# Side-chain edits at the interface of a minibinder and bacterial ACBP

The starting design is a helical, 77-residue minibinder that lays its second and third helices against a bacterial acyl-CoA-binding protein (ACBP).

Target sequence: MVTDQEFQQAVSQSQQLSKRPSNEELLKLYALYKQATEGDVKGERPGGFDFKAMAKYGAWEEQKGKSAEQAKQEYVALVSGLQQRLG

Starting binder sequence: SKLARLDRIFEKMAKDYIEEARARGIDTKELDELKAEAREFVYEAKDPKAKARLVRIADYAFKSLLDELIRRKRAAQ

Predicted complex (target, then binder):
Amino acid sequence: MVTDQEFQQAVSQSQQLSKRPSNEELLKLYALYKQATEGDVKGERPGGFDFKAMAKYGAWEEQKGKSAEQAKQEYVALVSGLQQRLG
Amino acid sequence: SKLARLDRIFEKMAKDYIEEARARGIDTKELDELKAEAREFVYEAKDPKAKARLVRIADYAFKSLLDELIRRKRAAQ
């Protein structure tokens, strides 16, 4: 079980990586963060031609049904792997 | 491969939207920029489900942008 402190530490660490994660990894970090802190995808789907906003919404939507605890665990694990690879 | 097929689907789709805009006399700069942004996400994706989702999002974004550009052109006439 991941503590709130461990989760918040991972959030901070994700912003201090020596190299930029891939777009797929950044979308997953965003999606797991939203699932952990706000639950299942909600709000109006982003409008029109904002590709990045729609990609973020879609990535969050893919996490639907995942508990906050599971999302936090996956977020921490993802950041740990990124730190190991990207420094 | 499925990933390569999805890349080809993306390229044909983007080309078709841009060609339609050009045929209507619409400046393609915004469509070209959308293609460049979307391509970075689509080509990089290694999970086939995620890549397919990104291709669908791009299709929607291109259609929405072209519709908006058509509306702007009509409003300027």

Target F51 is the hub, surrounded by binder E37, A38, F41, L54, I57 and A58. On one side, binder E44 hydrogen-bonds to the backbone of target N23 and E24, while binder K49 and R53 form salt bridges with target E62. Farther along, helix 3 meets target M54, G48 and F49.

All structures are computed, and each effect comes from comparing predicted interfaces, not from measurement. Each mutant is built on the baseline, the best design so far. Residues belong to the binder unless labelled as the target's.

## The helix faces around target F51

If E37F/R53E/L54F is introduced, binding is likely to be poorer. Both phenylalanines keep contact with target F51, with F37 adding target K52 and F54 adding target L27. However, positions 49 and 53 both lose their salt bridges to target E62. Placing an acid near that glutamate plausibly outweighs the added packing.

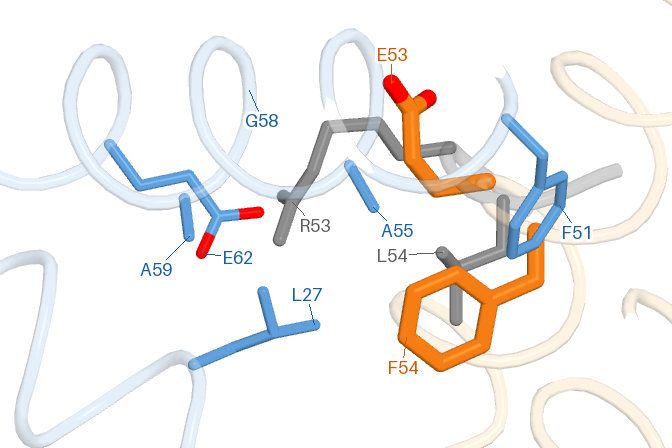
L54F and R53E near target L27, F51 and E62, with old side chains gray, new ones orange and target residues blue. These views use one predicted model apiece and draw its polar contacts as dashes; only those that persist from model to model count as bonds in the text.

The binder with E37A/L54A/L65V is a weaker predicted hit than the baseline. Both alanines only graze target F51, and K46 and K49 lose their polar contacts. V65 rests on target G48 and F49, and L34 reaches target F51, but these gains apparently do not make up for the losses.

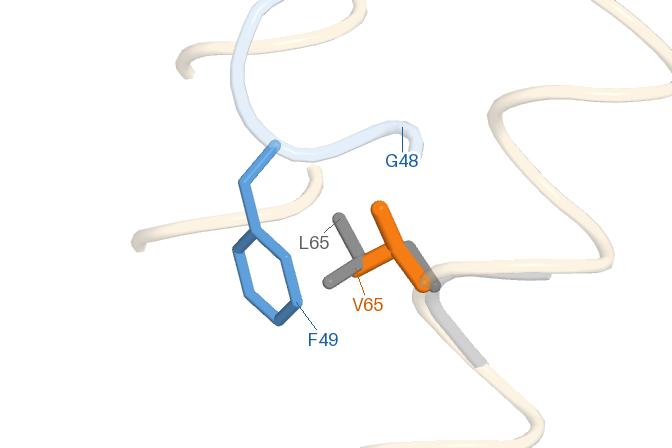
L65V beside target G48 and F49, with the old binder superposed on the new pose.

With F41Y/A50I, the binder is predicted to hold the target more tightly. Y41 retains the ring's contacts with target N23, L27 and F51, though not target K52. I50 reaches target E24, whereas alanine had no steady partner. The added packing may explain the gain, but neither edit is isolated. This mutant becomes the baseline.

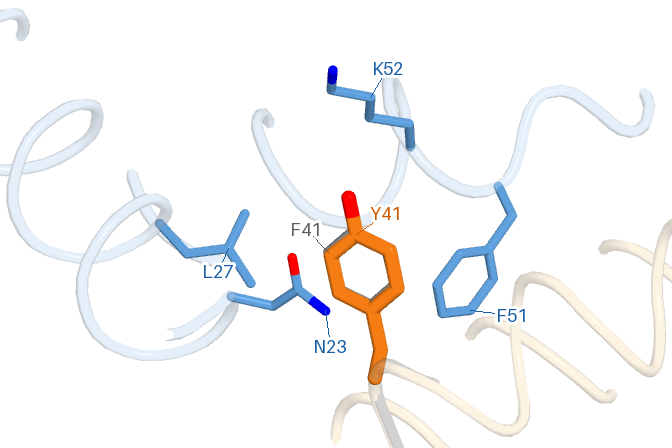
F41Y among target N23, L27, F51 and K52.

E44S/L54F/R72K is likely to be strongly detrimental to binding. Serine gives up the hydrogen bonds from E44 to the backbone of target N23 and E24, at the start of a helix, where a carboxylate is generally well suited. That loss probably outweighs the firmer packing of F54 on target L27, F51 and A55. K72 loses only a glancing contact with target F49.

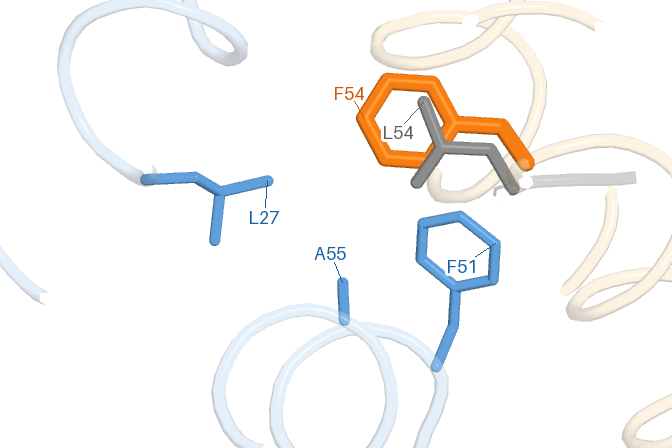
L54F facing target L27, F51 and A55.

## Helix 3 and the loop before it

If R53M/I57L/L65R is introduced, binding is expected to improve. M53 trades the salt bridge with target E62 for packing across target G58, A59 and E62, where small residues plausibly leave room for a flexible, nonpolar chain. L57 still meets target F51 and M54, while R65 stays against target F49 and adds a hydrogen bond to the backbone of target G48.

Elsewhere, R56 takes over the bridge to target E62, D47 pairs with target K28, and A61 meets target M54, although S64 eases off target G48. The credit cannot be divided, and all three edits enter the baseline.

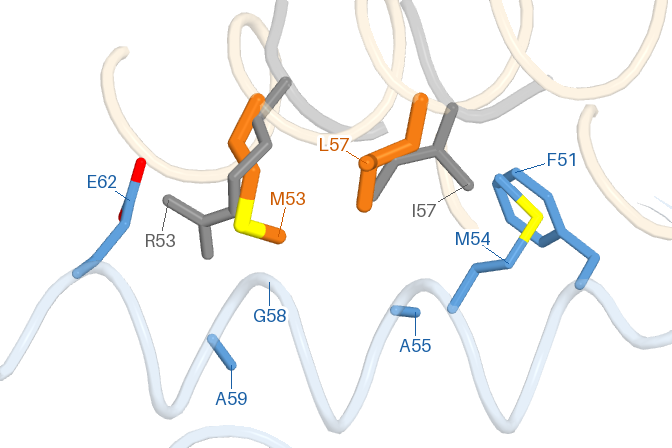
R53M and I57L against target F51, M54, G58, A59 and E62.

The D47S/A61L mutant is a weaker predicted binder than this baseline. S47 keeps the backbone hydrogen bond to target E24 but has no charge to pair with target K28. L61 adds target F51 to its contact with target M54. Either the missing salt bridge or crowding by leucine could be responsible.

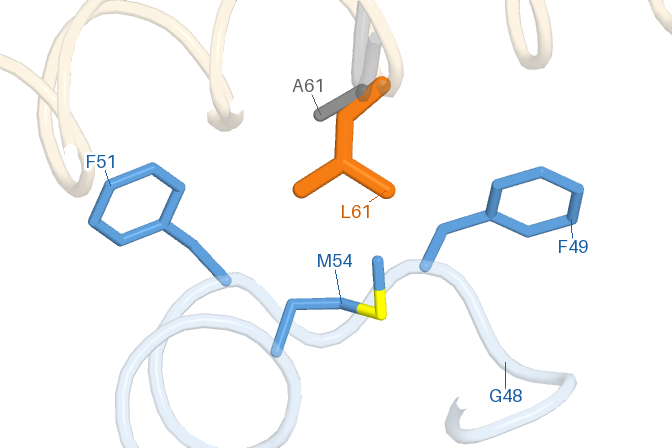
A61L near target F49, F51 and M54.

With A45N/M53S, predicted binding is far looser, and no reliable bound arrangement emerges. In the baseline, A45 lightly touches target E24 and M53 covers target G58, A59 and E62. Serine may leave that patch bare, or asparagine may disturb the loop, but there are no dependable new contacts to check.

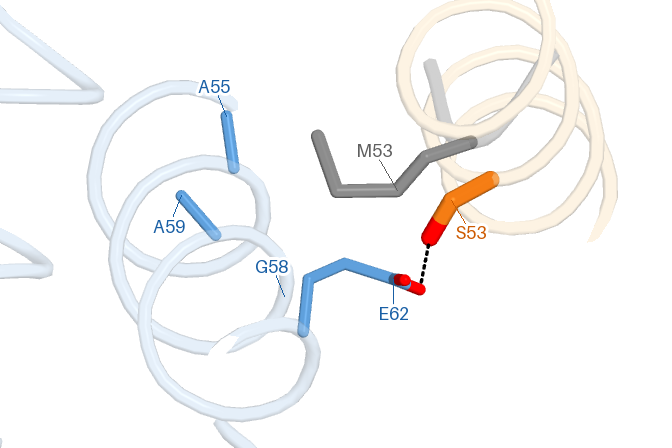
M53S with target A55, G58, A59 and E62.

## Contacts around target N23, E24 and F51

E44Y/L54I/R72L is likely to be detrimental relative to the baseline. Y44 loses the glutamate's hold on target S22, N23 and E24, while I54 preserves packing on target F51 and L72 gives up only a marginal contact. Losing the carboxylate seems the likeliest cost, despite a new backbone hydrogen bond from E40 to target N23.

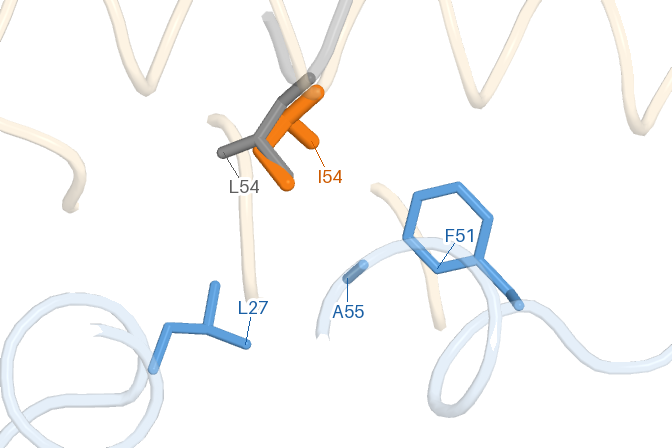
L54I beside target L27, F51 and A55.

If Y41D/E44G/L54D is introduced, binding is likely to be far poorer, and the binder cannot be placed with confidence. Two side chains that enclosed target F51 become acids, which are costly to bury, and glycine removes the hydrogen-bonding side chain at position 44. Any of these could undo the interface.

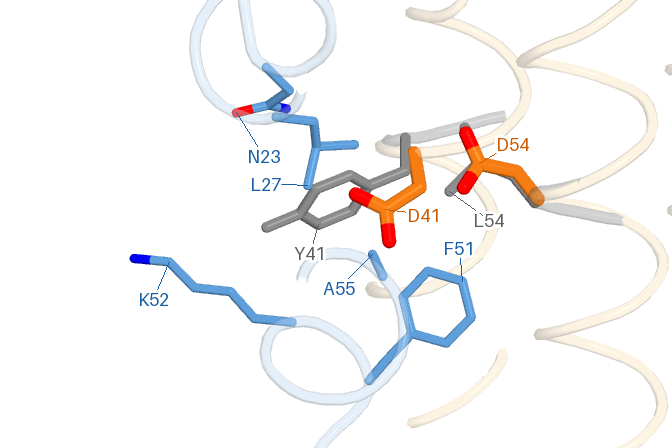
Y41D and L54D near target N23, L27 and F51, with the mutant superposed on the earlier design's pose.

The binder with A45H/K49R/S64E is a much weaker predicted hit. Every edit gains contacts: H45 lies against target E24 and L27, R49 bridges to target E62, and E64 hydrogen-bonds to the backbone of target G48. Yet E44 and D47 lose their hydrogen bonds to target E24, and D47 parts from target K28. The bulkier histidine may displace the loop.

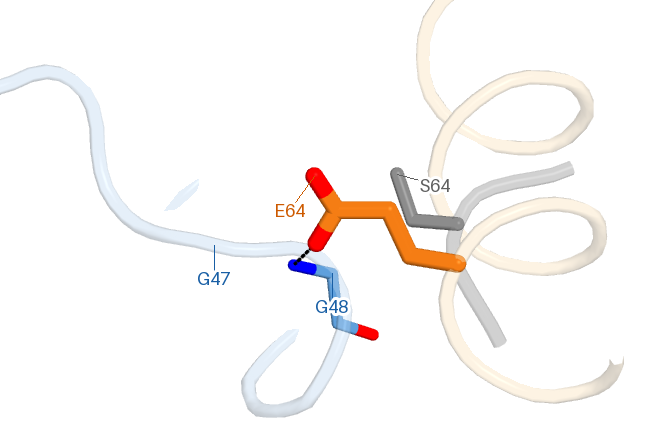
S64E next to target G47 and G48.

With A38F/K46R, the binder is expected to bind far more loosely. R46 keeps the backbone hydrogen bond to target E24. F38 contacts target F51 as alanine did, but L54 loses its packing on that ring, suggesting that a large residue at position 38 disrupts the fit of its neighbours.

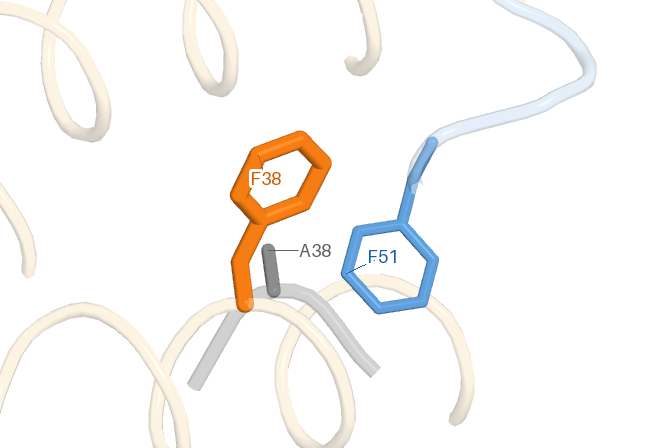
A38F against target F51.

## Target G48 to F51 and the adjoining helices

L54N/R65H is likely to be very harmful to binding. The polar N54 only brushes target F51 and A55. H65 remains on target F49 but lacks arginine's hydrogen bond to target G48, and the salt bridges from D47 and R56 also disappear. This mutant alone cannot separate these losses.

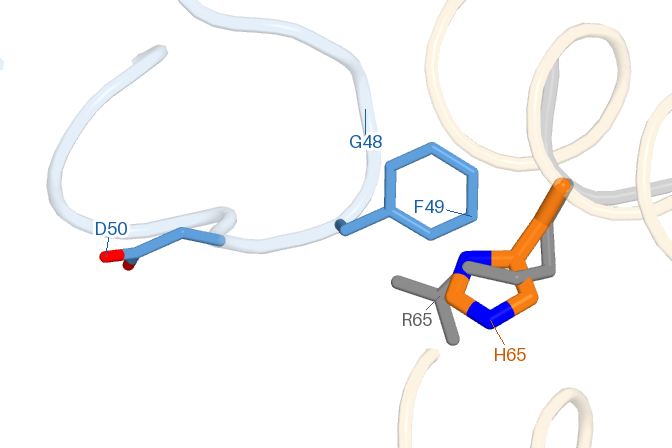
R65H beside target G48, F49 and D50.

If I50T/R65H is introduced, binding is likely to be comparable, and the baseline is retained. T50 still meets target E24, and here H65 keeps both contacts with target G48 and F49. The same two salt bridges vanish without evident cost, which points to L54N as the probable main cause of the preceding drop.

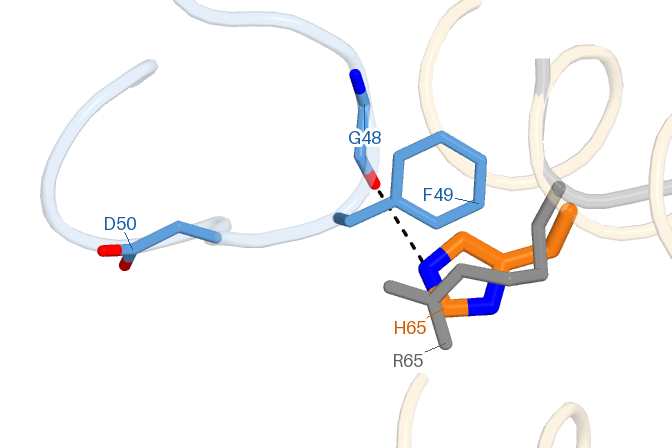
R65H, in the mutant carrying I50T, near target G48, F49 and D50.

The Y41F/L54T mutant is a weaker predicted binder than the baseline. F41 keeps all of tyrosine's partners and adds target A55, whereas T54 scarcely reaches target F51. The shorter, more polar residue at position 54 is the likelier cause, although a role for the tyrosine hydroxyl is not excluded.

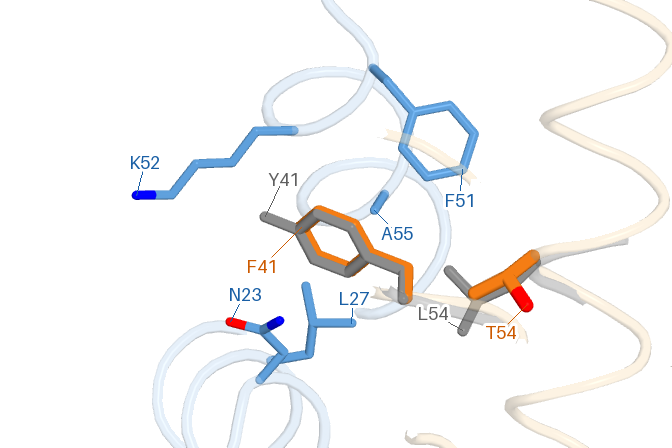
Y41F and L54T among target N23, L27, F51 and A55.

## The flanks of the interface

With E44Q/A45E/A58V, modelled binding is much looser, and the binder's placement is uncertain. Q44 removes the charge facing the backbone of target N23 and E24, E45 puts an acid near target E24, and V58 adds bulk beside target F51. Each is a plausible cost, but none can be singled out.

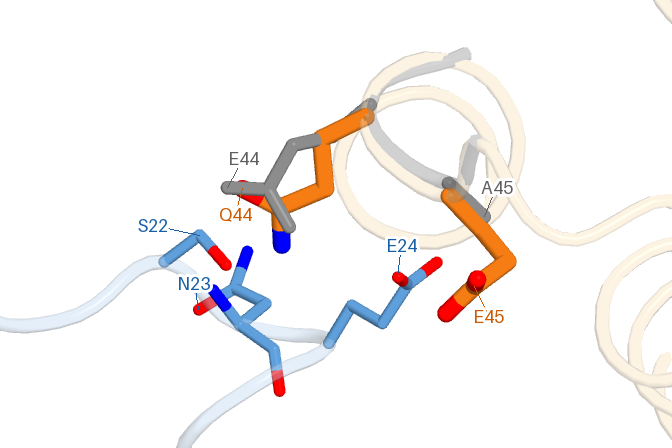
E44Q and A45E near target S22, N23 and E24, with the mutant superposed on the earlier design's pose.

M53W/L57F is likely to impair binding severely. W53 keeps target A59 and E62 but leaves target G58, while F57 spreads beyond leucine's contacts onto target A55 and G58. D47 loses its bridge to target K28. The two rings may be too bulky for the helices to sit closely, though the contacts do not explain so large a drop.

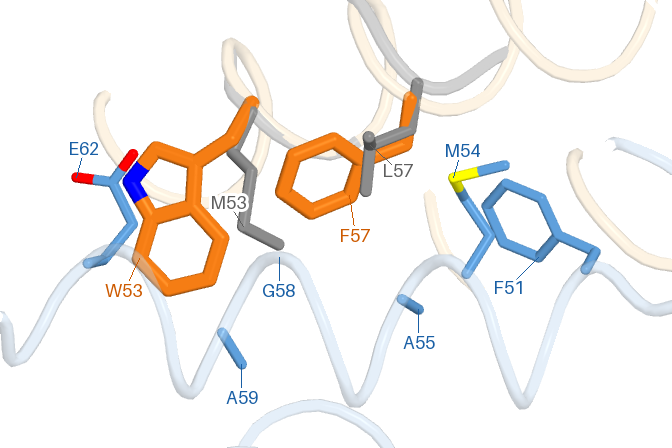
L57F and M53W along target F51, M54, A55, G58, A59 and E62.

If Y41K/E44Q/R65I is introduced, binding is expected to be much poorer, with no trustworthy docking. The edits remove the ring against target L27 and F51, the carboxylate at target N23 and E24, and the hydrogen-bond donor to target G48. Weakening three sites together probably accounts for the result.

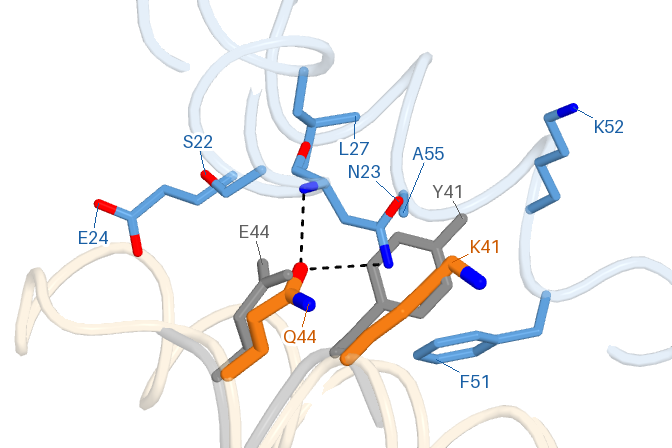
Y41K and E44Q with target N23, E24, L27 and F51.

The binder with E37L/R72W is a predicted hit comparable to the baseline, which is kept. L37 maintains packing on target F51 and removes a like charge near target D50, while M53 loses contact with target E62. W72 finds no steady partner, consistent with a peripheral position where arginine only skimmed target F49.

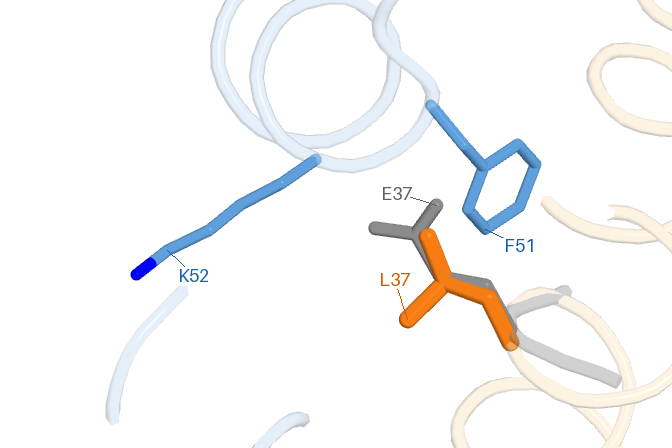
E37L beside target F51 and K52.

## The interface as a whole

The best design overall carries F41Y/A50I/R53M/I57L/L65R. It is predicted to bind better than the starting design, and its interface is modelled with confidence.

Final binder sequence: SKLARLDRIFEKMAKDYIEEARARGIDTKELDELKAEAREYVYEAKDPKIKAMLVRLADYAFKSRLDELIRRKRAAQ

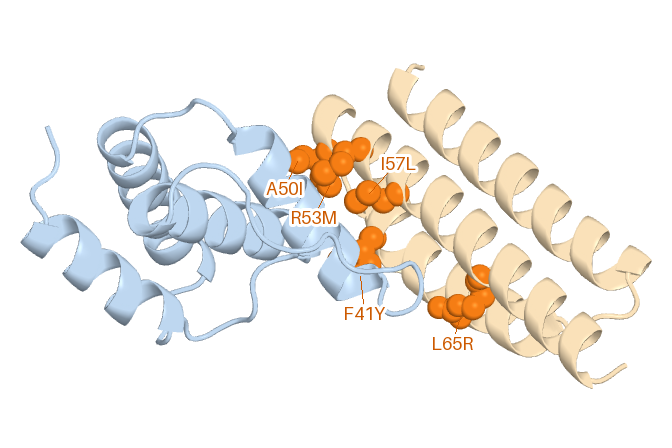
The final complex, with the target pale blue, the binder pale orange and side chains that differ from the start as orange spheres.

The predictions favor a snug, nonpolar enclosure for target F51: an aromatic ring at position 41, leucines at 54 and 57, and alanines at 38, 58 and 61. They also favor glutamate at 44, facing the backbone of target N23 and E24, with a small alanine at 45. Every mutant that replaces E44, A45 or L54 fares worse, although each carries other edits too.

Along helix 3, the favored combination has methionine at 53 over target G58 and A59, a side chain at 50 that reaches target E24, and a residue at 65 that lies on target F49 while hydrogen-bonding to target G48. Positions 37 and 72 appear more permissive, and the salt bridges from D47 and R56 seem dispensable in at least one setting.

The predictions argue against charged or small polar residues at 41 and 54, extra bulk at 38 or at 53 and 57 together, and edits that gain new contacts at the expense of the hydrogen bonds to target N23 and E24.